# Designing a minibinder for plant-type D-glycerate 3-kinase

The target is a plant-type D-glycerate 3-kinase from Alphaproteobacteria, possibly just one domain of it.

Target sequence: MLSIDDFYFGKKDRNKLSKTASPLLATRGVPGTHDLQHLKKVLKIFFSKKKQSYLLPQFSKAEDDILKSKYHKLTFPYDIFILEGWCINYQGEPLVSLKKPINAMEKKLDKNLQWRKYVNKKSKEYFRAIYQKSNCSIFLKIPSFQYVFQYRKKQELGIPKNKRMTDSQLKHFISFYERITKNLLVSKHNKFDIEITIKPNHNYTTLKQNVS

Starting minibinder: MRSLNLFPDGSVLDTEENQKKFAKFMKDFAKDFLKSYKKGESSSSVSIIFSNSEYTKLEKKAKKLLLKQIKKL

Every structure and binding outcome here is an in silico prediction, not a measurement.

## Trial 1: Asn5Lys + Val46Ser + Ile48Ser + Ser51Pro

With these changes, predicted binding weakens relative to the starting design. The binder's Val46, Ile48 and Ser51 originally make backbone hydrogen bonds with the target's Ile138, Cys136 and Asp79, respectively. All disappear as the binder adopts a different pose, where Lys5 bonds with target Leu83 and Asn89. Serine offers little hydrophobic surface and proline lacks a backbone NH, so the binder's second strand probably loses its anchors.

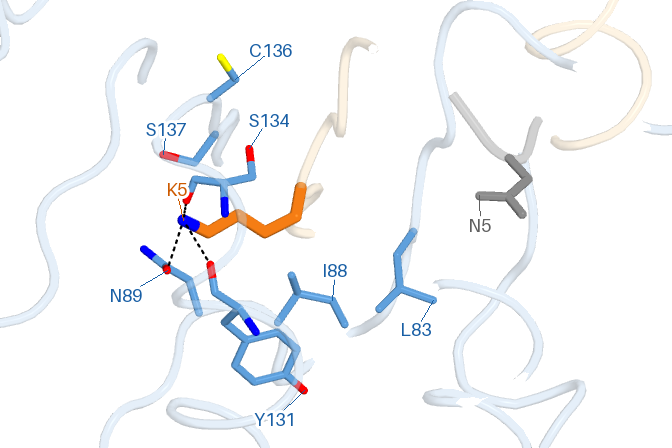
Asn5Lys near target Leu83 and Asn89, with the old binder overlaid on the new pose (old side chain gray, new orange, target residues blue). These views use one predicted model apiece and draw its polar contacts as dashes; a bond that most other predictions lack is treated as absent in the text.

## Trial 2: Asn5Phe + Ile48Ser + Glu59Asp + Leu67Lys

The predicted effect on binding is strongly detrimental, and no reliable pose emerges. In the current lead, still the starting design, Ile48 rests against target Ile82 and Cys136, and Leu67 against target Leu207. Polar replacements plausibly suit these greasy neighbors poorly.

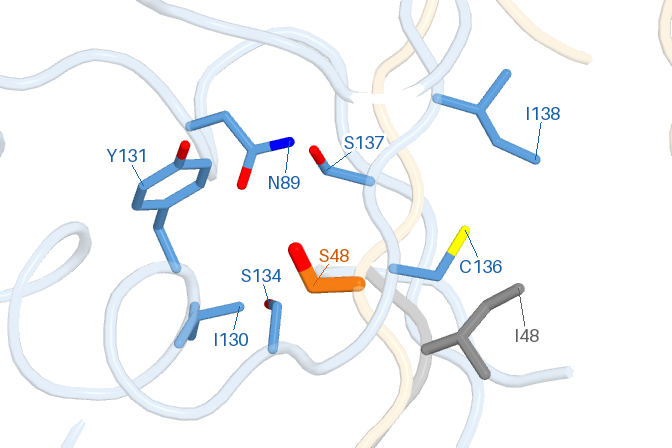
Ile48Ser, placed on the earlier pose, near target Ser134, Cys136 and Ile138.

## Trial 3: Val46Thr + Tyr55Pro + Glu59Pro + Leu66Gln

This set makes predicted binding about the same, so the current lead stays. The pose shifts, and Thr46 pairs with target Leu140 instead of Ile138 while hydrogen-bonding to Glu84. The prolines in the binder's second helix give up bonds to target Asp79 and Asn135, suggesting those are dispensable or offset by the new contacts.

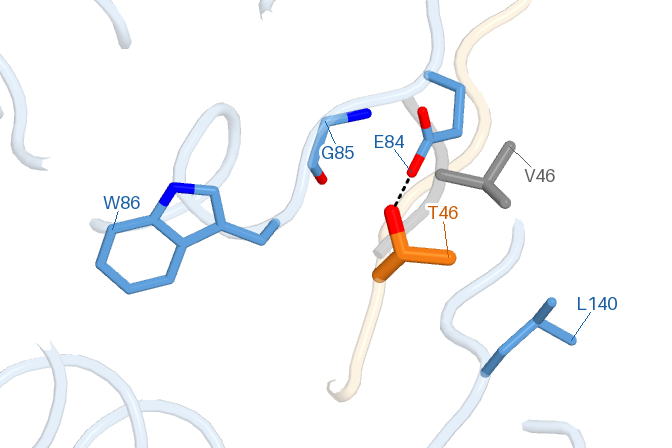
Val46Thr beside target Glu84, Gly85 and Leu140, with the old binder overlaid on the new pose.

## Trial 4: Phe7Trp + Ile48Glu + Ile70Asp + Lys71Arg

Honestly, this mutant looks like a big step backward in predicted binding, with no dependable pose. Acids replace both Ile48 and Ile70, which lies against target Ile196 and Leu207. The cost of burying charge is a likely explanation.

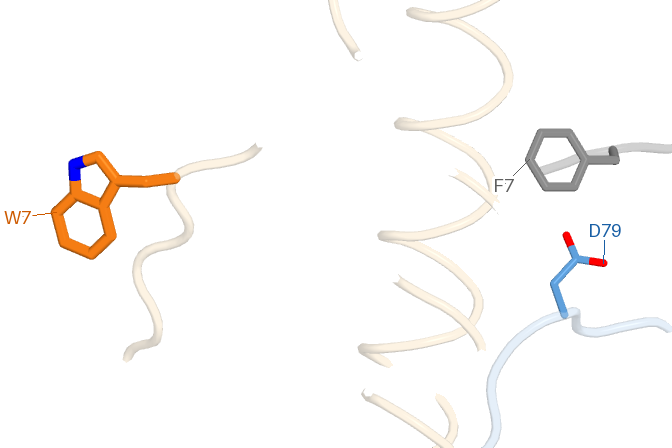
Phe7Trp, placed on the earlier pose, near target Asp79.

## Trial 5: Asn5Met + Gly40Gln + Ser43Ile + Ser51Trp

With these substitutions, modelled binding weakens. The binder shifts, bulky Trp51 meets target Asn135 instead of Asp79, and Ile43 leaves target Leu140 and Ile142 for Val148 and Arg152. The binder's Leu4 and Leu6 also lose their backbone bonds to target Asp79, which may loosen the first strand.

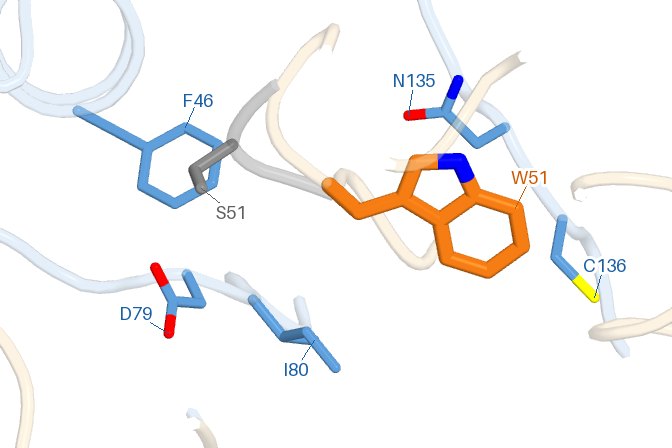
Ser51Trp near target Asp79, Asn135 and Cys136, with the old binder overlaid on the new pose.

## Trial 6: Ser3Leu + Leu4Ile + Asn5Arg + Ser45Phe

The computed effect on binding is favorable, and this becomes the current lead. Where Ser3 touched only target Tyr78, Leu3 also reaches Phe46, Leu74 and Phe81. Ile4 adds a backbone bond to target Ile80, and Arg5 hydrogen-bonds to target Thr75 and Pro77, where asparagine hardly engaged.

Phe45 keeps serine's backbone bond to target Gly85 while covering Ile88, Phe139 and Leu184. Extra hydrophobic burial on intact strands probably helps, though no single change can take the credit.

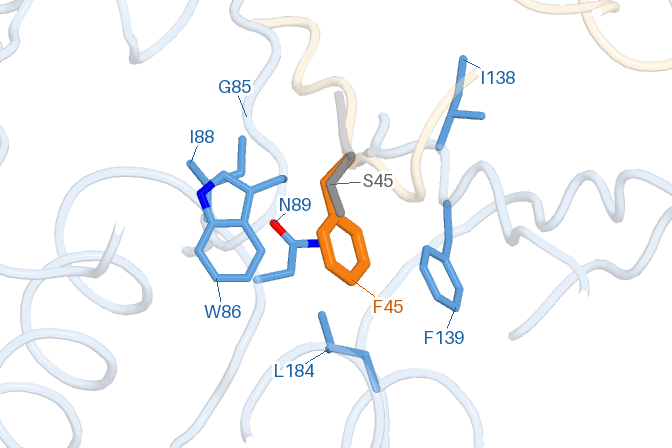
Ser45Phe among target Gly85, Ile88, Phe139 and Leu184.

## Trial 7: Leu3Glu + Lys39Ser + Phe45Leu + Phe50Met

These changes make predicted binding much weaker. Glu3 abandons the target's aromatic cluster, an unlikely home for a charge, and the binder's Arg2 and Ile4 lose their backbone pairing. Leu45 still touches target Phe139 but misses Ile88 and Leu184, while Met50 only grazes target Ile80 and Asn135, which phenylalanine rested against.

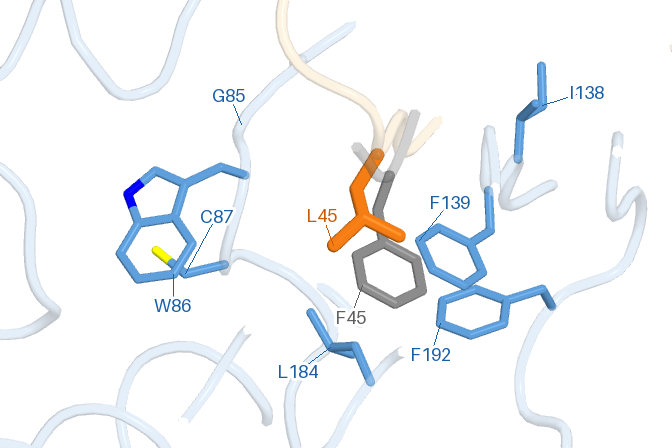
Phe45Leu near target Trp86, Phe139 and Leu184.

## Trial 8: Ile48Ser + Phe50Tyr + Tyr55Phe + Glu59Asp

This mutant looks like a step backward for predicted binding. Ser48 pairs with target Leu83 instead of Asn135 and Cys136, while Tyr50 moves to target Phe47, Phe81 and Lys133, suggesting the strand has slipped out of register. Phe55 and Asp59 lose steady contact with the target.

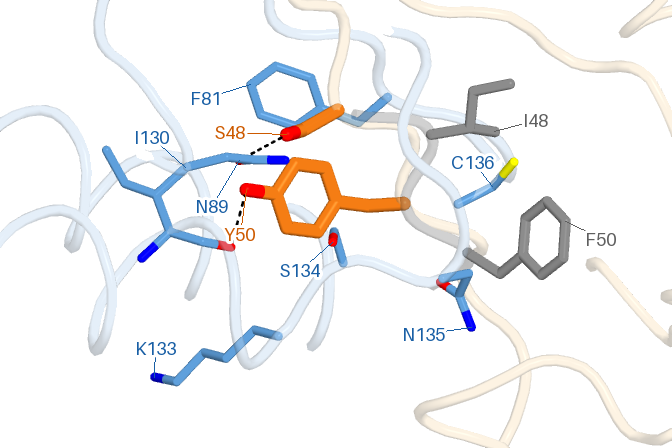
Phe50Tyr and Ile48Ser near target Phe81, Lys133 and Cys136.

## Trial 9: Phe7Trp + Leu34Tyr + Phe45Glu + Phe50Tyr

With this combination, binding is predicted to weaken. Trp7 and Tyr50 keep their predecessors' contacts, but Tyr34 loses target Tyr204. Glu45 gains hydrogen bonds to target Cys87, Ile88 and Asn89 and gives up Leu184. Those bonds may not repay the cost of pulling a carboxylate out of water.

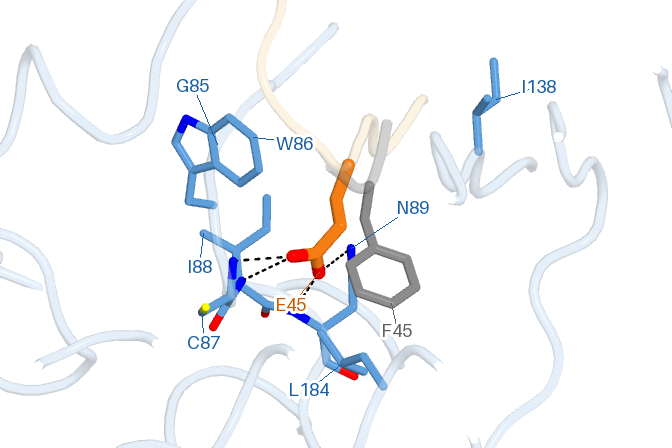
Phe45Glu beside target Cys87, Ile88 and Asn89.

## Trial 10: Arg5Gln + Phe50Met + Glu59Asp + Leu67Glu

The expected effect on binding is detrimental. Gln5 drops arginine's bonds to target Thr75 and Pro77, Met50 loses target Ile80, and the shorter Asp59 scarcely reaches target Asn135. Glu67 trades packing against target Ile194 and Leu207 for a hydrogen bond to the Gln209 backbone. These losses probably add up.

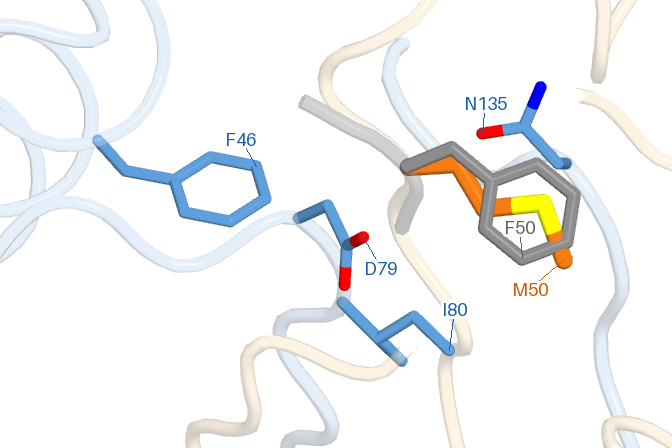
Phe50Met near target Ile80 and Asn135.

## Trial 11: Leu3Ala + Tyr37Glu + Ile48Glu + Tyr55Phe

This set makes computed binding far weaker and yields no trustworthy pose. Alanine is presumably too small for Leu3's aromatic surroundings, and the glutamates replace side chains that lay against target Leu140 and Ile82.

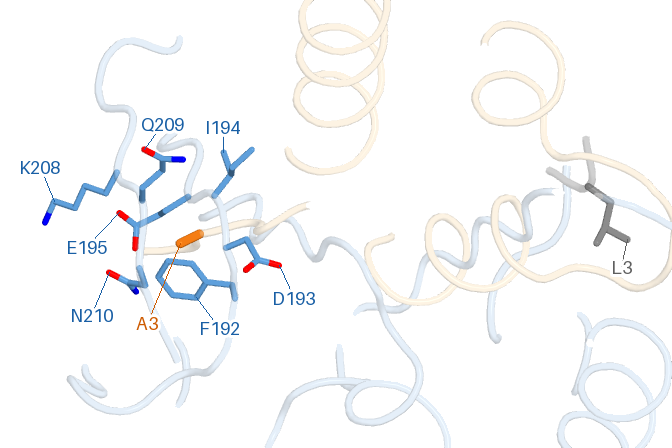
Leu3Ala, placed on the earlier pose, with target Phe192, Ile194 and Lys208.

## Trial 12: Phe7Asn + Ile49Met + Glu59Asp + Leu67Ile

Honestly, this one looks like a step backward in the predictions. Asn7 keeps its backbone bond to target Asp79 but loses the packing there, and Asp59 again drops the bond to target Asn135. Met49 and Ile67 stay in much the same hydrophobic sites as before. These modest differences do not clearly explain the result.

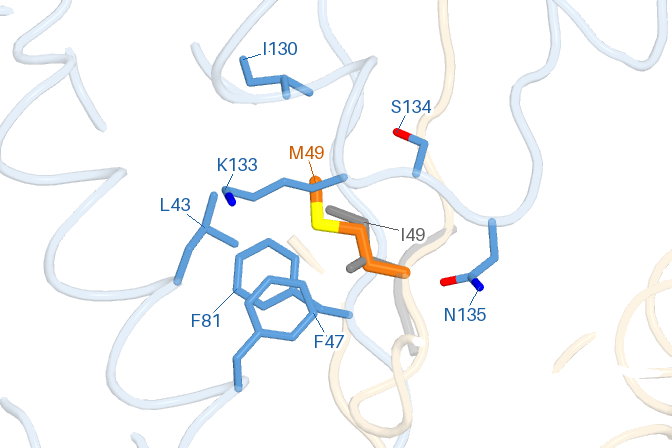
Ile49Met among target Leu43, Phe47, Ile130 and Lys133.

## Trial 13: Phe33Met + Tyr37Phe + Ser42Lys + Ser43Ile

With these changes, predicted binding improves, giving a new current lead. Met33 extends from target Ile138 to Met1 and Leu140. Phe37, lacking tyrosine's hydroxyl, adds target Ile196, Ile198 and Tyr204 to its Leu140 contact. Lys42 forms a salt bridge with target Glu84, where serine contributed little.

Ile43 trades a hydrogen bond for a hydrophobic pocket lined by target Phe139, Ile142, Thr181, Leu184 and Leu185. The same change landed elsewhere in trial 5, so its value likely depends on the surrounding design.

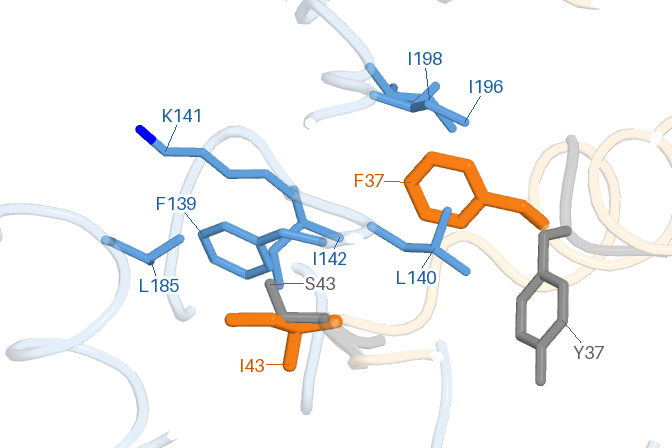
Ser43Ile and Tyr37Phe among target Phe139, Leu140, Leu185 and Ile198.

## Trial 14: Arg2Glu + Phe37Tyr + Phe45Trp + Leu73Val

The modelled effect on binding is unfavorable. Glu2 keeps its backbone bond to target Ile82, and Trp45 reaches further, to target Lys191 and Phe192. Tyr37 bonds to the target's Lys141 and Ile142 backbone but loses Tyr204, while the binder's Lys38 and Glu41 lose bonds to target Tyr204 and His202. The larger side chains may displace this end of the helix.

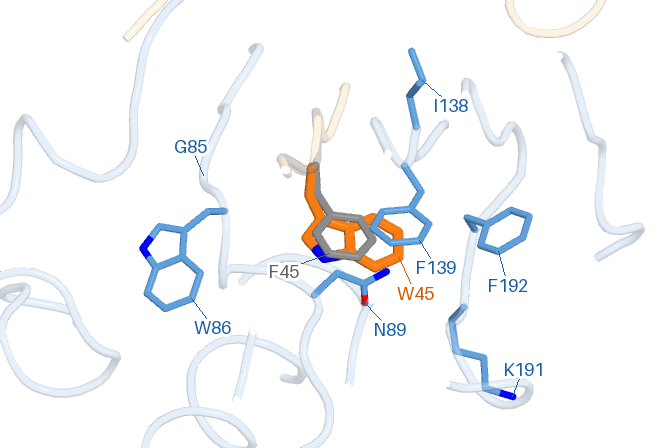
Phe45Trp near target Phe139, Lys191 and Phe192.

## Trial 15: Met33Phe + Phe37Met + Ile48Asp + Ser51Val

These substitutions make predicted binding much weaker. The pose shifts, with Asp48 leaving target Ile82 and Cys136 for Leu83 and Asn89, and Val51 leaving target Asp79 for Asn135. Met37 loses target Ile196 and Tyr204. Once again, a polar residue at binder position 48 accompanies disrupted strand pairing.

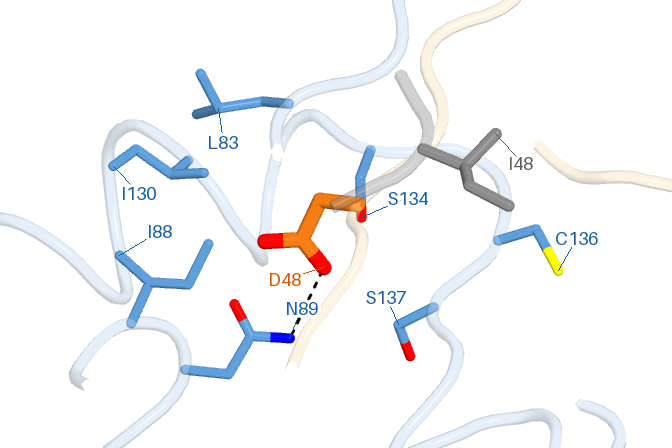
Ile48Asp near target Leu83, Asn89 and Ser134, with the old binder overlaid on the new pose.

## What this target wants

The best design comes from trial 13 and also carries trial 6's changes. Its modelled interface is confident, and its predicted binding is far better than the starting design's.

Final sequence: MRLIRLFPDGSVLDTEENQKKFAKFMKDFAKDMLKSFKKGEKISFVSIIFSNSEYTKLEKKAKKLLLKQIKKL

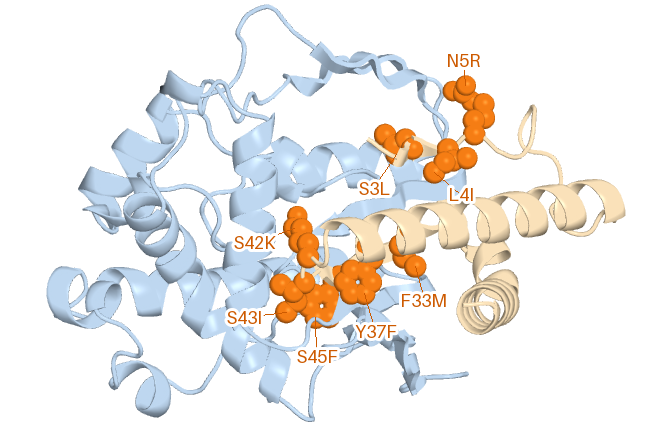
The final complex, with the target pale blue, the binder pale orange and side chains that differ from the start as orange spheres.

The predictions favor a binder that pairs its backbone with the target's strands, around Asp79 to Gly85 and Asn135 to Leu140, and fills the neighboring hydrophobic patches. Because changes came in groups, individual preferences remain inferences.

On the binder's strands, the favored side chains are Leu3 for the target's aromatic cluster, Ile4 and Ile48 against target Ile82, Phe45 against target Phe139 and Leu184, and Phe50 against target Ile80. Met33, Phe37 and Ile43 cover the nonpolar surfaces around target Leu140. Long, basic Arg5 and Lys42 supply polar contacts, and small Ser51 holds target Asp79.

The predictions disfavor acids at binder positions 3, 45, 48 and 70, and replacements for Ser51. Every design with a polar residue at position 48 fares worse, and extra hydrogen bonds or bulk offer no dependable gain when existing packing and strand pairing are lost.